# Fitting a minibinder to a DUF952 domain-containing protein

Let's begin with the surface our binder covers on the target, a DUF952 domain-containing protein from Saccharomycetales. Helices present a largely nonpolar patch of proline, leucine, alanine and phenylalanine, and nearby loops add polar and charged groups.

Here is the target: MVLYKILNEAPAEAAKDGSVPASTVLPLTPLDAKDGFIHLSTGDQLEGTLNAFFSDSTSVVLLYIDAPNSKESPILEGKTGNRPDSIIKWDWVESRKTYFAHIYGNLTNGDITKVVSITKSGARWENLDL

And here is our 79-residue starting binder: MPPASEMTEEERREFRRRVLRLAREFLAFVERRGRRVSEREAIRIVEEALREVDADDDWIWQLIFNRAEREGVFPWRFR

Computed backbone of the complex, before any changes:
């Protein structure tokens, strides 16, 4: 399945033009650094998350991450490196009353399949072209 | 949390205490990573974030960091 990381801007480490080694570790966002895990969203969670936290932004960057399986609480080892130290857990978020995927460990360039900028078309995030 | 313009005196004091606590946490976090933000800017950013959201702490740090980054107060990368 595809999981998404929302960024305010694309880091150089995320480039998919062949200039960045697959093993390159991406920098953490301030929130991920503070919490100790990388926050991800499903496609269905993107609109709600963008409107809750990015309502004042006119554009964001999405990192597309190919996750092995969300239905079985899978261990994600990323597509590159097969790293047992990088685990996806689905954690219950009480304020949202659902599970969100979090990466415990590093995110590398090789874990990213696609980097896309999206733009808010009006007053709200809606009709996302994923 | 009620809008600041509709708060009682006691509610305004509690809101201010929370703003100052979170601003100190924000400053400590940023300084630990070799960055600088003035106390005045930290207070403003936290105060504006708290006015947007219920007091539930799950969401507040995402809003604080997004405001900081959007306003150029936070033009660095974390590692």
């Amino acid at each position: 399945m595809v999981l998404y990381k929302i960024l305010n801007e694309a880091p150089a480490e995320a480039a998919k033009d062949g200039s960045v080694p697959a093993s390159t570790v991406l920098p953490l966002t301030p929130l991920d650094a503070k919490d100790g895990f990388i926050h991800l969203s499903t496609g269905d969670q993107l609109e709600g998350t963008l409107n809750a936290f990015f309502s004042d932004s006119t554009s964001v960057v999405l990192l597309y991450i190919d996750a092995p399986n969300s239905k079985e609480s899978p261990i994600l080892e990323g597509k590159t490196g097969n790293r047992p130290d990088s685990i996806i857990k689905w954690d219950w978020v009480e304020s949202r009353k659902t599970y969100f995927a979090h990466i415990y460990g590093n995110l590398t360039n090789g874990d990213i399949t696609k980097v896309v900028s999206i733009t808010k078309s009006g007053a709200r995030w809606e009709n996302l072209d994923l | 949390m009620p809008p600041a313009s509709e708060m009682t005196e006691e509610e305004r004091r509690e809101f201010r205490r929370r703003v100052l606590r979170l601003a100190r946490e924000f400053l400590a976090f940023v300084e630990r990573r070799g960055r600088r933000v003035s106390e005045r800017e930290a207070i403003r950013i936290v105060e504006e974030a708290l006015r947007e959201v219920d007091a539930d702490d799950d969401w507040i740090w995402q809003l604080i960091f997004n405001r900081a980054e959007r306003e150029g107060v936070f033009p660095w990368r974390f590692r």

Every structure and verdict you will meet comes from computation, with no affinity ever measured. Each round makes one or two swaps in the current lead, the best design so far, and is judged against it.

## Round 1: F29V and R33E

We start in the binder's first helix, where F29 rests against target P30, A33 and K34, and R33 grazes target A33. With both swaps, predicted binding is far weaker. No reliable bound arrangement emerges. Valine may be too small to replace the ring, but the charge reversal could also matter.

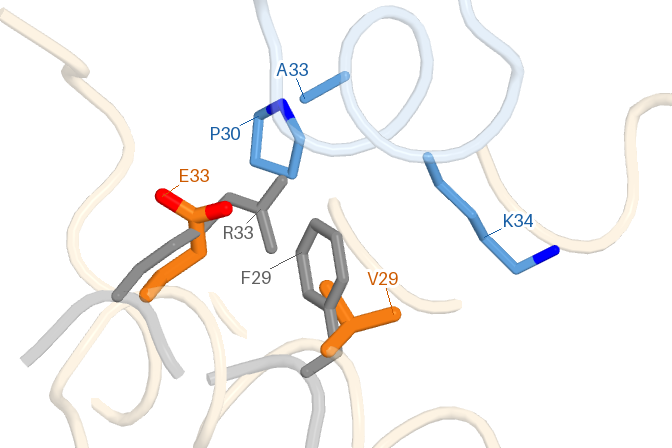
F29V and R33E beside target P30, A33 and K34, with old side chains gray, new ones orange and target residues blue. Only one of the repeated predictions is pictured each time, with dashes for its possible hydrogen bonds; some don't hold up in repeat predictions, and the text doesn't count them.

## Round 2: F65N

Now to the binder's third helix, where F65 lies against target P30, L31 and K34. Asparagine here is predicted to weaken binding greatly. The binder's placement becomes uncertain, probably because a small polar amide covers this nonpolar patch poorly.

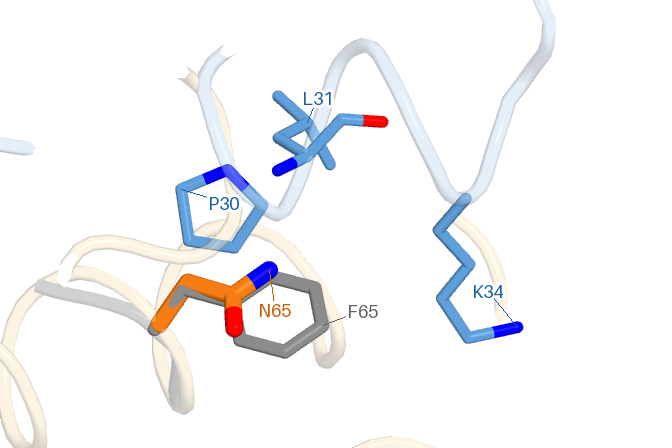
F65N, laid onto the earlier pose, with target P30, L31 and K34.

## Round 3: F65P

What about replacing that same ring on target P30, L31 and K34 with proline? It comes out far behind in the prediction, with no dependable pose. Proline lacks the ring's reach and may also distort the helix.

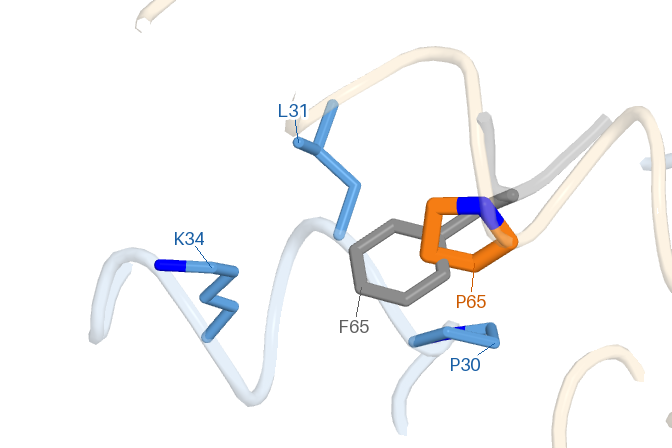
F65P, laid onto the earlier pose, with target P30, L31 and K34.

## Round 4: E69D

One turn along, binder E69 touches and hydrogen-bonds to target N8, close to the like charge of target E9. Shortening it to aspartate is predicted to strengthen binding, and we keep the swap.

The pose shifts, leaving D69 without a steady partner. Binder W59 trades target R96 and a hydrogen bond to S95 for contact with T49. Binder W76 meets target T29 and P30, while binder R77 loses its salt bridge to target E13. Less repulsion from E9 may help, though much has moved at once.

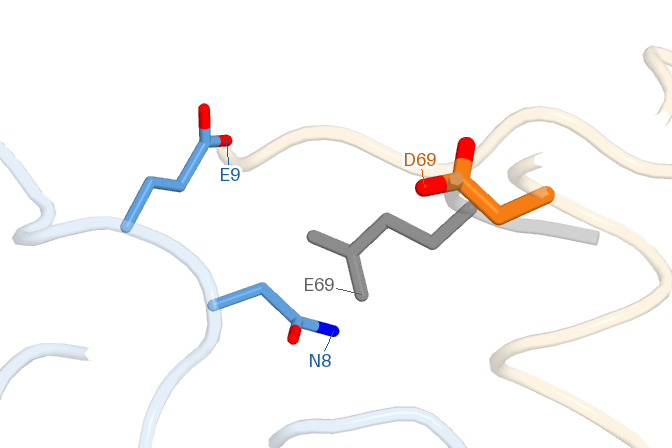
E69D with target N8 and E9.

## Round 5: P75T

Binder P75 sits in a loop and has no lasting contact with the target. With threonine there, predicted binding is improved, so T75 joins the current lead.

It finds no partner either, but the pose shifts again. Binder W59 leaves target T49 for A52 and R96, and binder N66 gains a backbone hydrogen bond with target N8. Binder F29 and Q62 let go of target P30 and F54, respectively. Perhaps removing a rigid proline lets the binder settle differently.

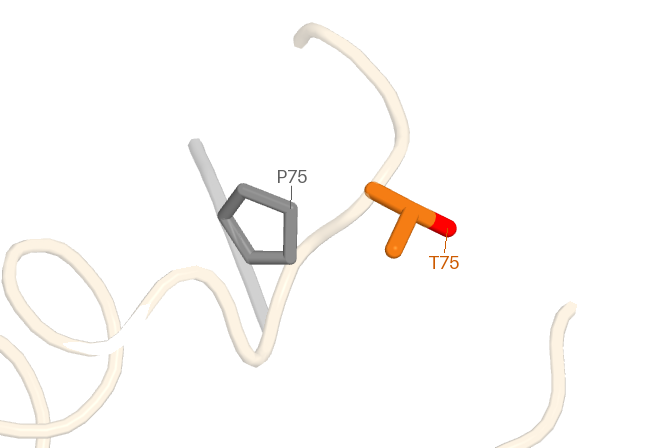
P75T, with the old binder laid onto the new pose and no target residue near enough to draw.

## Round 6: F78P

In the binder's tail, F78 covers target L28, P30 and A33, and its backbone hydrogen-bonds to that of L28. Proline is predicted to be harmful here. The hydrogen bond survives but the P30 contact goes, suggesting that the larger ring's coverage counts.

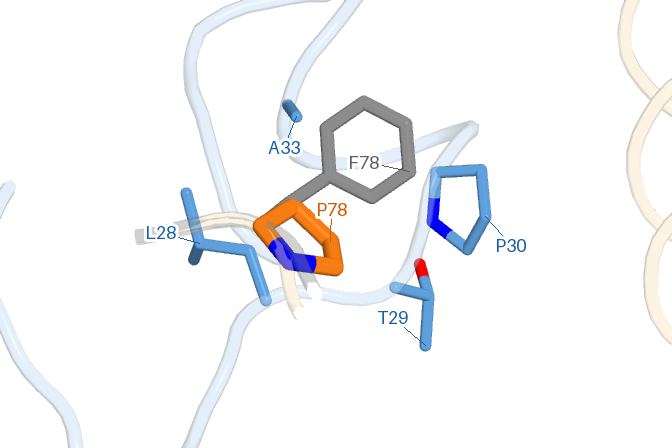
F78P with target L28, T29, P30 and A33.

## Round 7: Q62K and R79H

Binder Q62, in the third helix, leans on target L31 and F53, while the binder's terminal R79 brushes target L28. This pair comes out ahead in the prediction, and both swaps carry forward.

K62 keeps the same partners, and H79 lightly touches target P27 and L28. Lysine's long hydrocarbon stem may suit its nonpolar neighbors, but the contacts hardly change, and we cannot credit either swap alone.

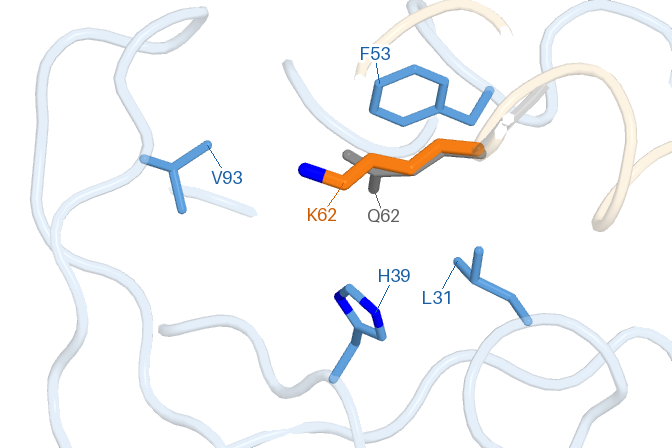
Q62K with target L31, H39, F53 and V93.

## Round 8: R77V

In the current lead, tail residue R77 again forms a salt bridge with target E13 and lies along target P27. Put valine there, and predicted binding is sharply reduced. Valine still touches P27, and binder F29 picks up target A33, so the lost charge pair is the likely cost.

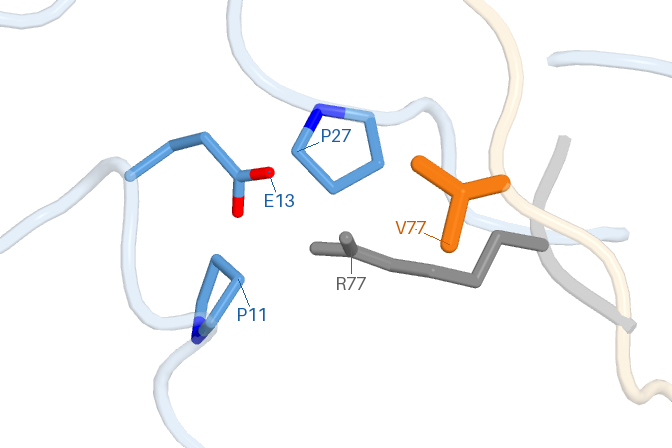
R77V with target P11, E13 and P27.

## Round 9: R77H

Next, histidine takes the place of binder R77 beside target E13 and P27. Predicted binding is much weaker. Again the P27 contact stays and the salt bridge disappears. Being shorter and mostly neutral, histidine probably cannot do arginine's job.

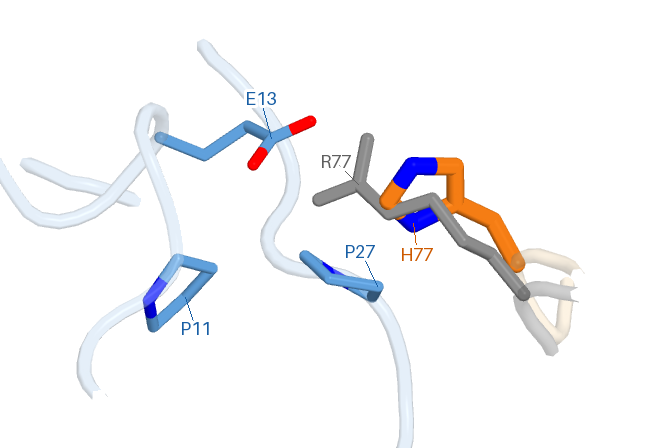
R77H with target P11, E13 and P27.

## Round 10: D69E

By now, binder D69 hydrogen-bonds to target N8 and touches target P30. Restoring the original glutamate is predicted to weaken binding substantially.

E69 keeps the hydrogen bond but rests on N8 instead of P30. Added contacts elsewhere, including binder W59 with target S95, do not compensate. As in round 4, the shorter acid seems to fit better.

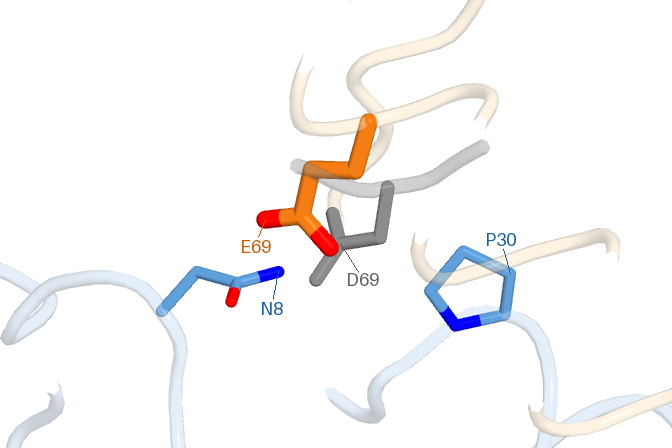
D69E with target N8 and P30.

## Round 11: K62R and R77S

Here we swap binder K62, which sits on target L31 and F53, along with binder R77, the partner of target E13 and P27. The prediction puts this variant far behind.

R62 retains its contacts but brings positive charge near target R96, and S77 loses both partners. The missing salt bridge would fit rounds 8 and 9, although repulsion may contribute.

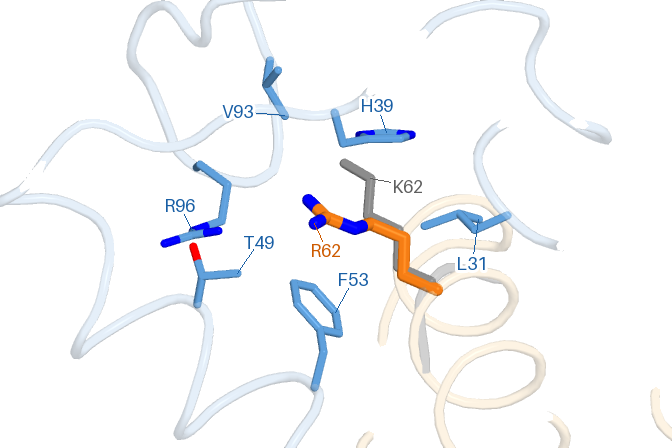
K62R with target L31, H39, T49, F53, V93 and R96.

## Round 12: W59Y and F65V

Two aromatics in the binder's third helix now shrink: W59, against target A52, F53 and R96, and F65, against target P30, L31 and K34. Predicted binding is greatly reduced, and the binder cannot be placed with confidence. Lost nonpolar coverage would agree with the other F65 swaps, but tyrosine's own effect remains unknown.

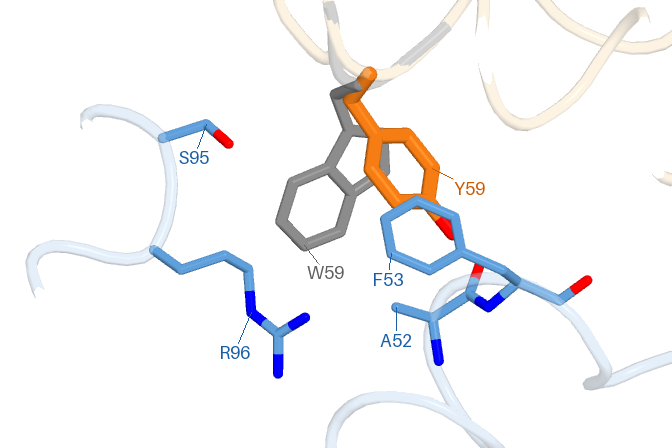
W59Y, laid onto the earlier pose, with target A52, F53, S95 and R96.

## Round 13: D58S

Binder D58, near the start of the third helix, only skims target V93 and S95. Serine is predicted to be very harmful, leaving no trustworthy pose. Such light contacts don't explain that. One possibility is that aspartate's negative charge stabilizes the beginning of the helix.

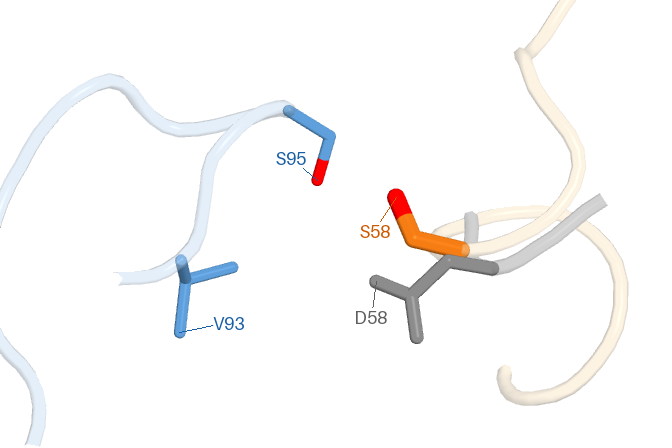
D58S, laid onto the earlier pose, with target V93 and S95.

## Round 14: R33N and F78Y

We return to binder R33, just reaching target A33, and binder F78, on target L28, P30 and A33. Together, these swaps are predicted to weaken binding markedly.

N33 has no steady contact, while Y78 keeps the ring's partners and the backbone hydrogen bond. The added hydroxyl or the lost charge might be responsible, but the contacts offer no clear answer.

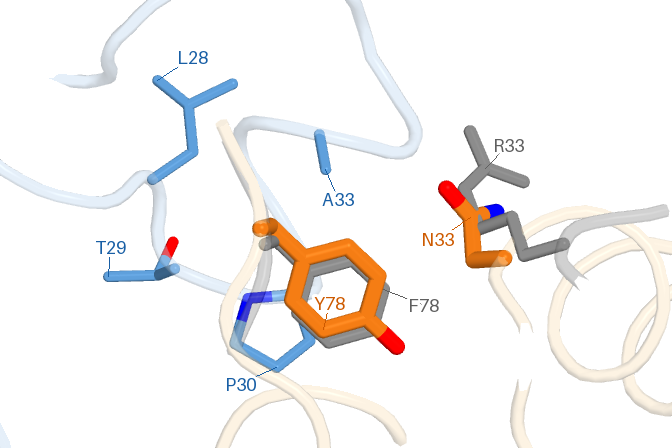
F78Y and R33N with target L28, T29, P30 and A33.

## Round 15: F74W

Binder F74 reaches from its loop onto target P30. Enlarged to tryptophan, it comes out far behind in the prediction. No convincing complex forms, so we can only infer that the double ring crowds this spot.

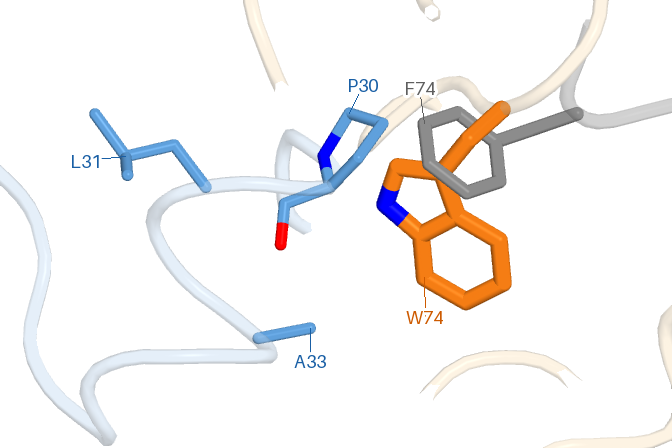
F74W, laid onto the earlier pose, with target P30, L31 and A33.

## Round 16: D56T and D69L

The binder's own D56, in a loop, grazes target S95, while binder D69 engages target N8 and P30. With both acids replaced, predicted binding is far weaker and the pose is uncertain. Leucine's side chain cannot hydrogen-bond to N8, which may matter, but either swap could be at fault.

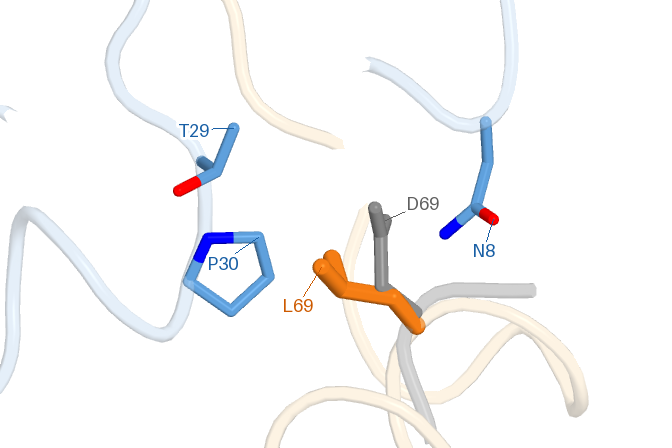
D69L, laid onto the earlier pose, with target N8, T29 and P30.

## E69D, P75T, Q62K and R79H together

Our best design is the one from round 7. It carries these four swaps, has a confidently modelled interface, and is predicted to bind far more strongly than the start.

Here is its sequence: MPPASEMTEEERREFRRRVLRLAREFLAFVERRGRRVSEREAIRIVEEALREVDADDDWIWKLIFNRADREGVFTWRFH

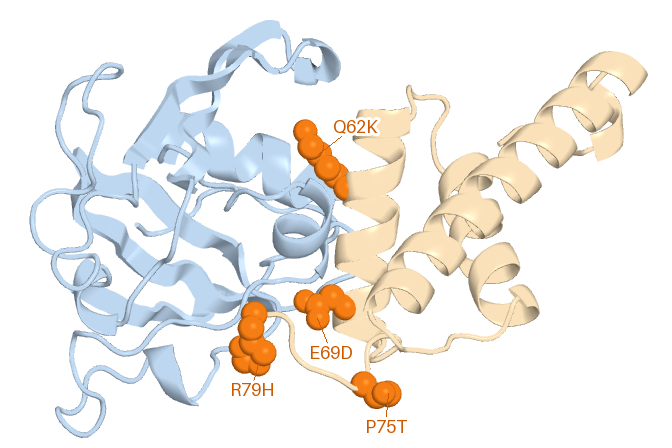
The whole final complex, with the target pale blue, the binder pale orange and the side chains changed by E69D, P75T, Q62K and R79H as orange spheres.

So what does this target want? The predictions favor nonpolar rings around target P30, supplied by binder F65, F74 and F78, with the backbone of F78 bonded to target L28. In the modelled complex, binder W59, K62 and L63 cover target F53, while binder F29 and W61 lie against target K34, though none of these five is tested alone.

Around that core, the predictions favor a long, positive arginine at binder position 77 for target E13, and a short aspartate at 69 for target N8. Binder R67 and R70, never swapped, pair with target D56. Positions with little or no contact count too: the predictions prefer threonine to proline at binder position 75, and aspartate to serine at 58.

They argue against replacing the rings at binder positions 65 and 78 with small side chains, enlarging the ring at 74, lengthening the acid at 69, or giving up the positive charge at 77.